Client: The target is a DUF503 domain-containing protein, with this sequence: MAASRSPPREPNRRADNKNMERNIYVGVARLEVHIEDAHSLKEKRSATRPLVERIRNRHQVLIIEADHQDLHQRAGFAISALSTDPVDLESRLQRVEKTVHETWGGSVLAWDVEIIQV

The starting minibinder is: SEEDEEEQAELAEAFMQFVQEVEEALEEGDSEEAFERILERFLKRVRDILSAHDPDADVDELLERLKEVLRRRFAAFRRRLR

The predicted pose of the binder on its target:
Amino acid sequence: MAASRSPPREPNRRADNKNMERNIYVGVARLEVHIEDAHSLKEKRSATRPLVERIRNRHQVLIIEADHQDLHQRAGFAISALSTDPVDLESRLQRVEKTVHETWGGSVLAWDVEIIQV
Amino acid sequence: SEEDEEEQAELAEAFMQFVQEVEEALEEGDSEEAFERILERFLKRVRDILSAHDPDADVDELLERLKEVLRRRFAAFRRRLR
């Protein structure tokens, strides 16, 4: 394996860029769905698992159930993603929303997105 | 740029490790202590990545903000005992 050596440097790009352009961004989304036929927590998780796994496998986001854990017919999910490019992050979360609508056959009760500059 | 792409890929990989560990901790019924250890490991990895790609960057403030954002989001997701 080639060892990295001190590469010759281009003249420093003046970082007139604010921390916004060089910072990490965290995208967060809240997804709330209705599960019409679930009568137990096991049935709820079986109904929502295909959606959760598809989102996780396609979009490289954290998705966890974060609200309504004790309800059988309602689930609140927190979705988080990290990127150094806020435009790509916004687009990725839009694609997550499309995946939700393509995959979930029931009602979507909420979808909220926030991009947080770190 | 090629350097920015490498940094983004390393950060994405670190985040996915964080995701996997948090998900496992949640399934085991673990809570704040496990999350804090997982978060600290993630933040250390992010520091190493950022410092390797820009040793002059002031990463301490960024890491503190990242820590607070993730702690706040995870605390809001905490489950109450039933």

Consultant: Every structure and binding outcome here is predicted, and none is measured.

Client: Does F15Y make the binder stick better to the target?

Consultant: Phe15, in the binder's first helix, rests against the target's Ser80, Ala81 and Leu82. The mutation makes predicted binding worse. Tyr15 keeps those neighbours and hydrogen-bonds to the side chain and backbone of Ser80, but the binder shifts, perhaps to accommodate the hydroxyl. The starting design stays.

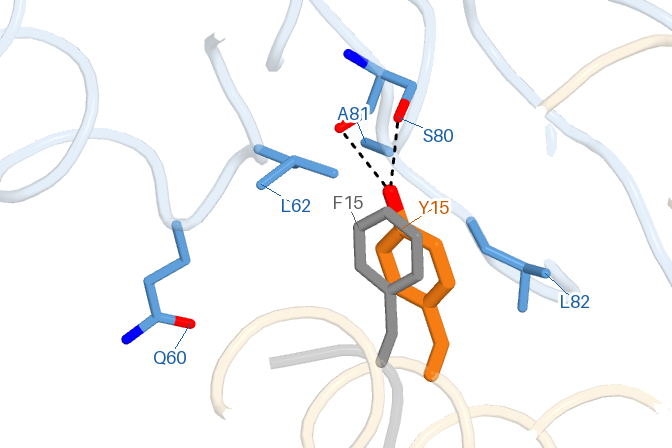
F15Y near target Gln60, Leu62, Ser80, Ala81 and Leu82, with the old side chain gray, the new one orange and target residues blue. The close-ups each come from a single predicted structure, whose polar contacts are dashed; the text counts only contacts that most of the models share.

Client: What is the expected effect of V69A on binding?

Consultant: Val69, in the binder's third helix, touches the target's Val26 and Ile116. Alanine is expected to diminish binding greatly, so valine stays. The variant has no reliable placement on the target, possibly because a lone methyl group cannot fill this hydrophobic contact.

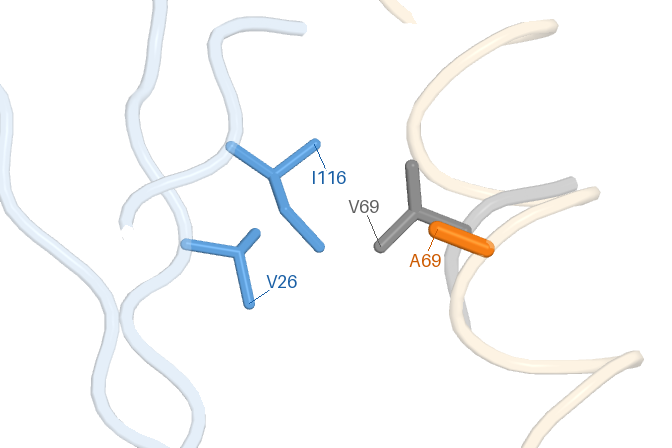
V69A laid onto the earlier design's pose, with target Val26 and Ile116.

Client: With L26Q, is binding tightened or loosened?

Consultant: Leu26, in the binder's first helix, lies against target Ile64. Predicted binding seems neither tighter nor looser. Gln26 still meets Ile64 and adds a hydrogen bond to the backbone of target Glu65. Binder Arg73 gains a salt bridge to target Glu114, and binder Phe74 reaches target Leu62 and Ile64. The cost of taking an amide out of water may offset these gains. Leucine is kept.

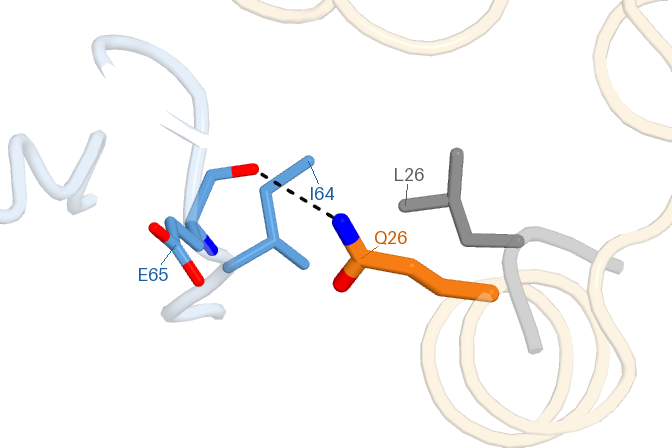
L26Q beside target Ile64 and Glu65.

Client: What happens to affinity when L11D and F77M are introduced together?

Consultant: Leu11, in the binder's first helix, contacts target Ile24, while Phe77, in its third, covers target Ile64 and Ala66. Predicted affinity falls sharply, with no dependable bound arrangement, and both mutations are dropped. A carboxylate beside isoleucine is a plausible cause, but its effect cannot be separated from that of the methionine.

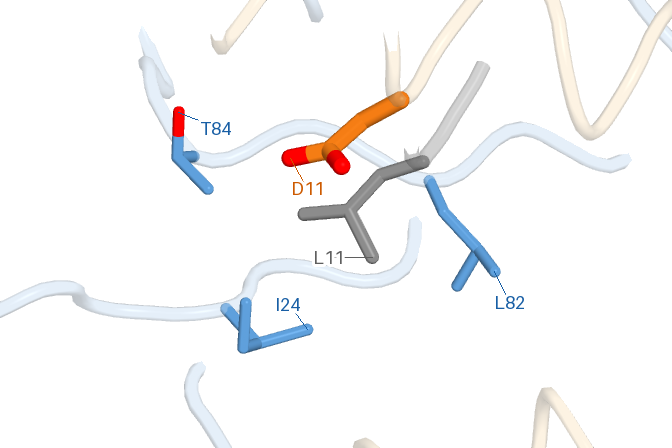
L11D with target Ile24, Leu82 and Thr84.

Client: Do V19A and L62F together improve binding?

Consultant: The binder's Val19, in the first helix, touches the target's Leu62. The binder's own Leu62, in the third helix, touches target Ile24. The pair makes predicted binding much worse and is discarded. No convincing complex emerges. Alanine might leave a gap, or phenylalanine might crowd its neighbours, but this variant cannot say which matters.

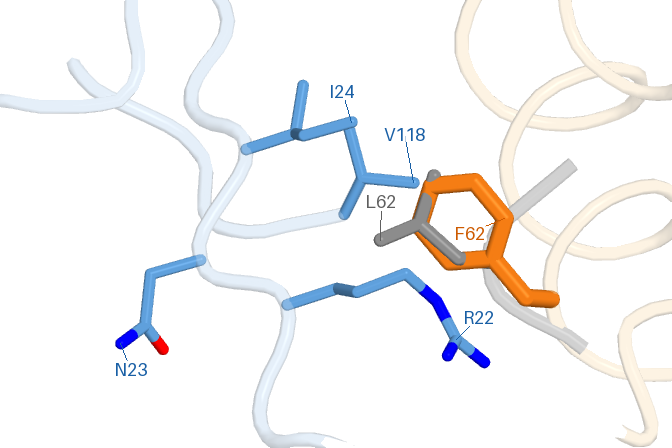
Binder mutation L62F with target Arg22, Asn23, Ile24 and Val118.

Client: What effect should I expect from E23Q?

Consultant: Glu23, in the binder's first helix, lies against target Arg56 and forms a salt bridge with it. The mutation is expected to have essentially no effect. Gln23 stays against the arginine and hydrogen-bonds to it, suggesting that a neutral polar partner can stand in for the charge. The starting design remains the best design so far.

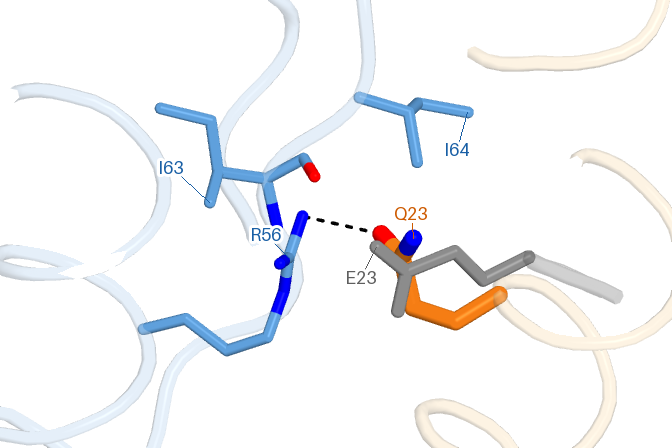
E23Q with target Arg56, Ile63 and Ile64.

Client: Does L62S tighten or loosen the binder's hold?

Consultant: This replaces the binder leucine that meets Ile24 in a target loop. The hold is greatly loosened, by the look of the prediction, and the binder's position becomes uncertain. Serine is short and polar, so it probably cannot cover the isoleucine as leucine does. The mutation is not kept.

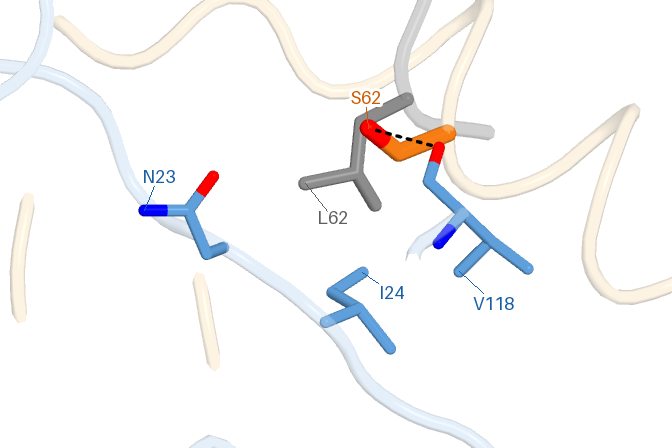
Binder mutation L62S with target Asn23, Ile24 and Val118.

Client: How does affinity respond to R65Y?

Consultant: Arg65, in the binder's third helix, lies along the target's last residue, Val118, and hydrogen-bonds to its backbone. Computed affinity falls steeply, and no trustworthy pose remains. A rigid tyrosine ring presumably cannot reproduce the flexible reach and positive charge that suit the end of the target chain. Arginine stays.

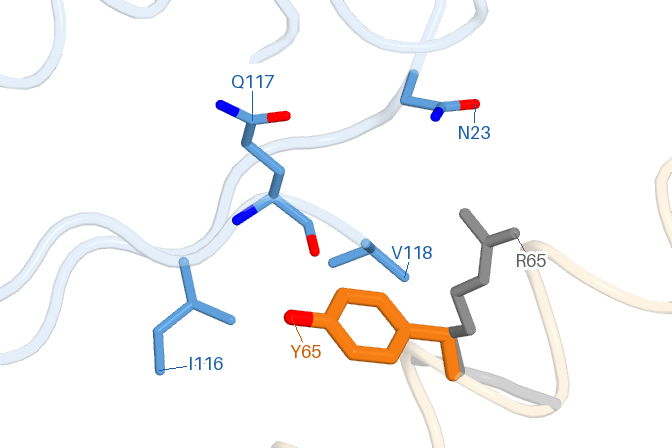
R65Y laid onto the earlier design's pose, with target Asn23, Ile116, Gln117 and Val118.

Client: Does F77A make the binder stick better?

Consultant: Binder Phe77 is the ring over target Ile64 and Ala66. With alanine, predicted binding is far worse, and the binder cannot be placed with confidence. The likely reason is that too little side chain remains to cover this nonpolar stretch of strand. The starting design is still the best design so far.

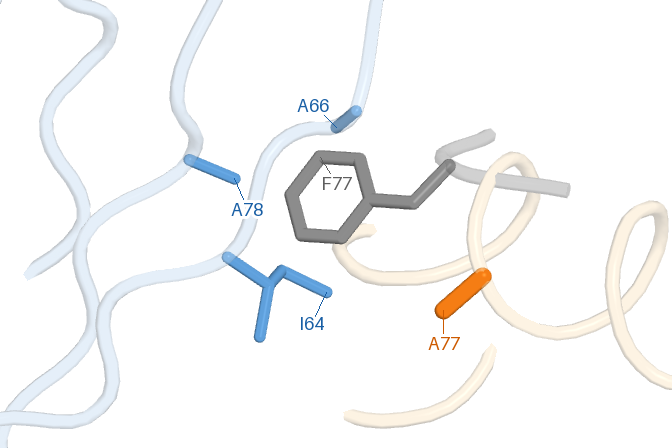
F77A laid onto the earlier design's pose, with target Ile64, Ala66 and Ala78.

Client: What is R73F expected to do to binding?

Consultant: Arg73, in the binder's third helix, leans on target Val28. The mutation is expected to enhance binding. Phe73 keeps Val28 and also reaches target Leu62, Ala78, Ile79 and Ser80. Binder Phe74 picks up target Leu62, while binder Phe77 loses target Ile64. An aromatic ring probably suits this largely hydrophobic strand surface better than a charged group. R73F is carried forward.

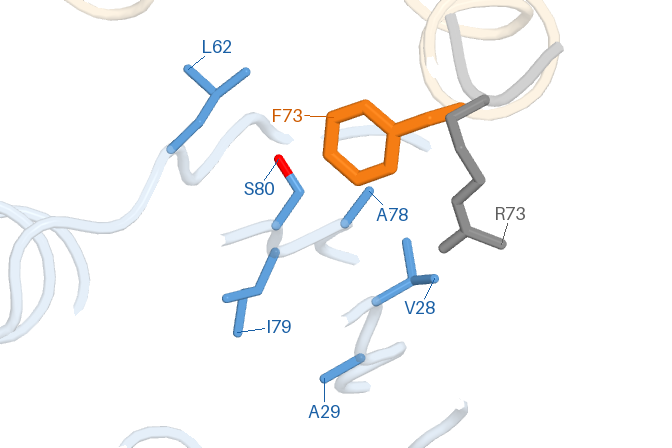
R73F with target Val28, Ala29, Leu62, Ala78, Ile79 and Ser80.

Client: With F15Y and V19A added to that design, is binding tightened or loosened?

Consultant: Here binder Phe15 touches target Val61, Ser80, Ala81 and Leu82, and binder Val19 touches target Leu62. Binding is tightened, going by the prediction. Tyr15 hydrogen-bonds to Ser80 and retains the ring's contacts except Val61, and Ala19 still reaches target Leu62. Binder Met16 gains target Val61, while binder Ala76 leaves target Ala66.

Both mutations appear in earlier variants that fare worse, so context matters. The smaller residue one turn away may make room for tyrosine, though Phe73 is now present too and could contribute. Both join the best design so far.

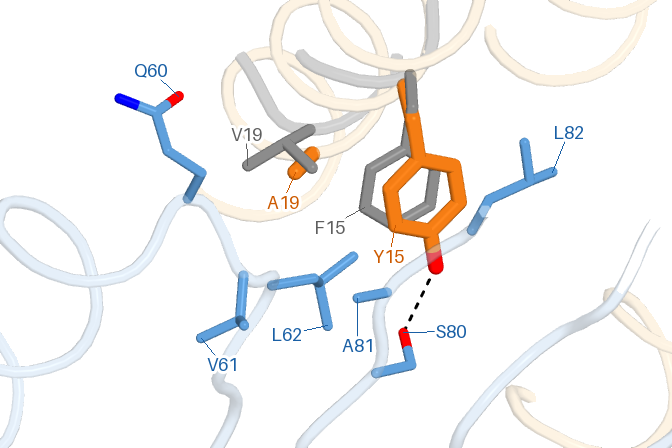
F15Y and V19A with target Gln60, Val61, Leu62, Ser80, Ala81 and Leu82.

Client: What happens to affinity with V69P?

Consultant: Binder Val69 still sits against target Val26 and Ile116. Modelled affinity falls a long way. Pro69 only grazes target Val118, and although binder Leu66 gains target Ile24, binder Val22 and Leu26 lose target Leu62 and Ile64 respectively. Proline probably disturbs the helix as well as giving up valine's packing, so it is dropped.

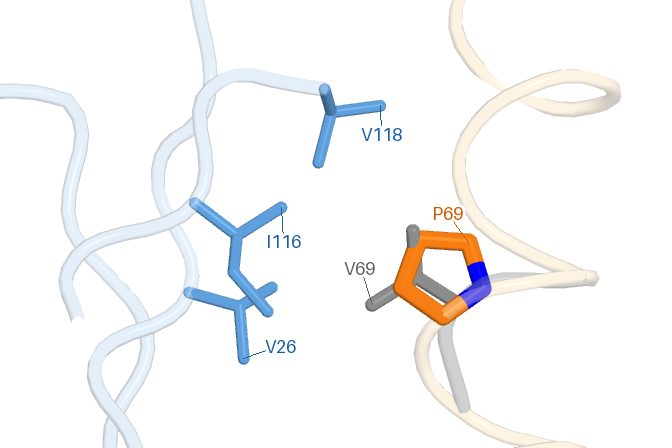
V69P with target Val26, Ile116 and Val118.

Client: Does Q8R help the binder stick?

Consultant: Gln8, early in the binder's first helix, hydrogen-bonds to target Ser83 and Thr84. The mutation improves predicted binding. Arg8 trades those bonds for contact with Asp85 in a target loop, and binder Val22 loses target Leu62. A positive charge near target Asp85 and Asp88 may be favorable, although no salt bridge is modelled. Q8R is carried forward.

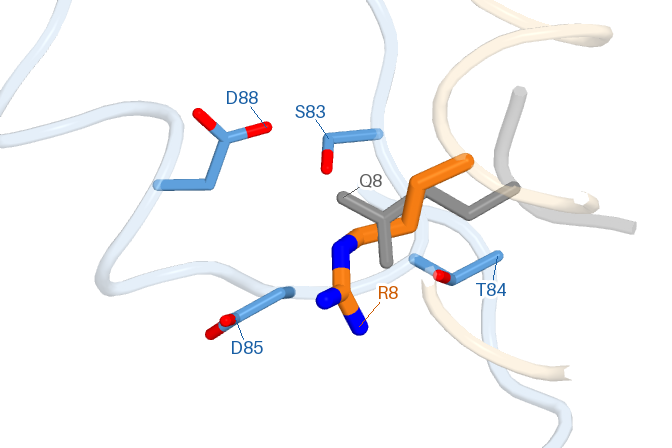
Q8R with target Ser83, Thr84, Asp85 and Asp88.

Client: What is the expected effect of A19L with F42L?

Consultant: Binder Ala19 touches target Leu62, and Phe42, in the binder's second helix, touches target Leu82. The pair is expected to diminish binding severely. Leu19 reaches target Ser80 as well as Leu62, but Leu42 makes no consistent contact and the binder moves. Its Arg8 loses target Asp85, and its Met16 swaps target Gln60 and Val61 for Leu62. Crowding at position 19, loss of the ring at 42, or both could be responsible. Neither is kept.

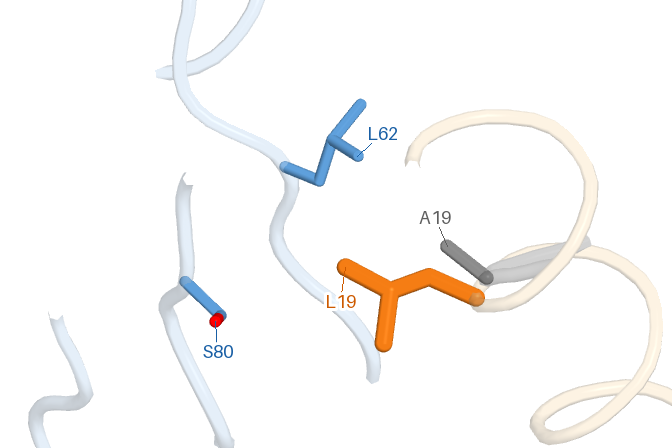
A19L with target Leu62 and Ser80, the old binder laid onto the new pose.

Client: Do L11E and L66M tighten or loosen binding?

Consultant: Binder Leu11 now contacts target Leu82, and Leu66, in the binder's third helix, nestles among target Ile24, Leu82 and Val118. Predicted binding is loosened greatly, leaving no credible docked arrangement. Glutamate may be costly beside this hydrophobic cluster, as aspartate may be, but neither acid appears without a second mutation. Both leucines stay.

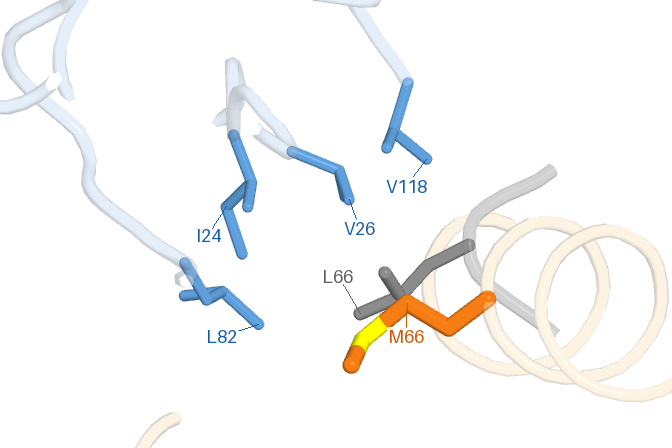
L66M with target Ile24, Val26, Leu82 and Val118.

Client: What happens to affinity when F77L and L81R are introduced?

Consultant: Binder Phe77 now covers target Ile64, Ala66 and Ala78, while Leu81, at the end of the same helix, has no lasting contact with the target. Predicted affinity rises. Leu77 keeps Ile64 and Ala66. Arg81 lies along target Ile64, Ala66 and Gln69 and hydrogen-bonds to the backbone of target Glu65. Binder Phe73 and Phe74 lose target Ala78 and Ile64 respectively. Leucine may preserve enough nonpolar cover while arginine extends the interface, but neither can be credited alone. Both are kept.

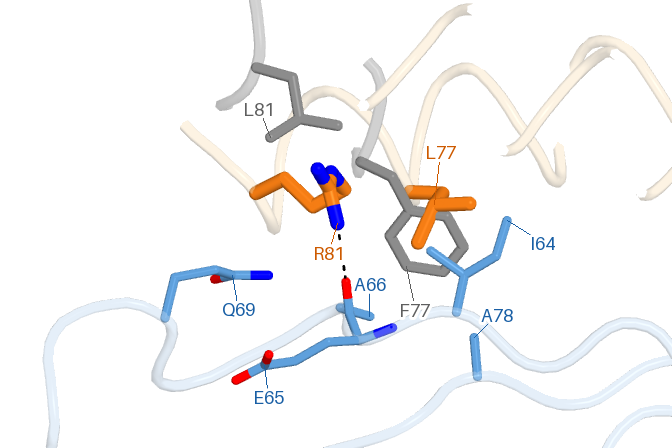
F77L and L81R with target Ile64, Glu65, Ala66, Gln69 and Ala78.

Client: Which design is best overall?

Consultant: The one carrying Q8R, F15Y, V19A, R73F, F77L and L81R. It is predicted to bind far better than the start, with a confidently modelled interface. Its sequence is: SEEDEEERAELAEAYMQFAQEVEEALEEGDSEEAFERILERFLKRVRDILSAHDPDADVDELLERLKEVLRRFFAALRRRRR

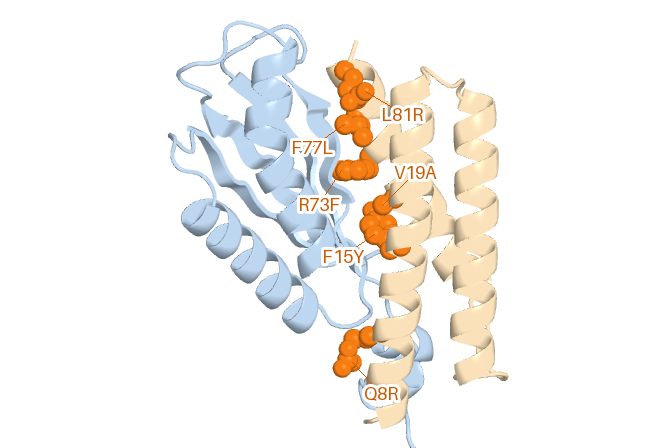
The whole final complex, with the target pale blue, the binder pale orange and side chains that differ from the start as orange spheres.

Client: What does this target want from a binder?

Consultant: The predictions favor hydrophobic cover over its strands and the neighbouring loops. Binder Leu11, Phe42, Leu62, Leu66 and Val69 cover the patch formed by target Ile24, Val26, Leu82 and Val118. Binder position 73 does better with phenylalanine than arginine over target Val28, and position 77 appears to need a sizeable nonpolar side chain over target Ile64 and Ala66. Binder Tyr15 is favored against target Ser80 in the company of binder Ala19 and Phe73, but not alone.

Around that core, the predictions favor long polar side chains on the binder: Arg8 by target Asp85, Arg65 at target Val118 and, alongside Leu77, Arg81 at the backbone of target Glu65. Binder positions 23 and 26 accept glutamine without gain.

They argue against alanine or proline at binder position 69, serine at 62, tyrosine at 65 and alanine at 77. Acids at 11, phenylalanine at 62, leucine at 19 or 42, and methionine at 66 or 77 are also suspect, though that evidence comes only from paired mutations.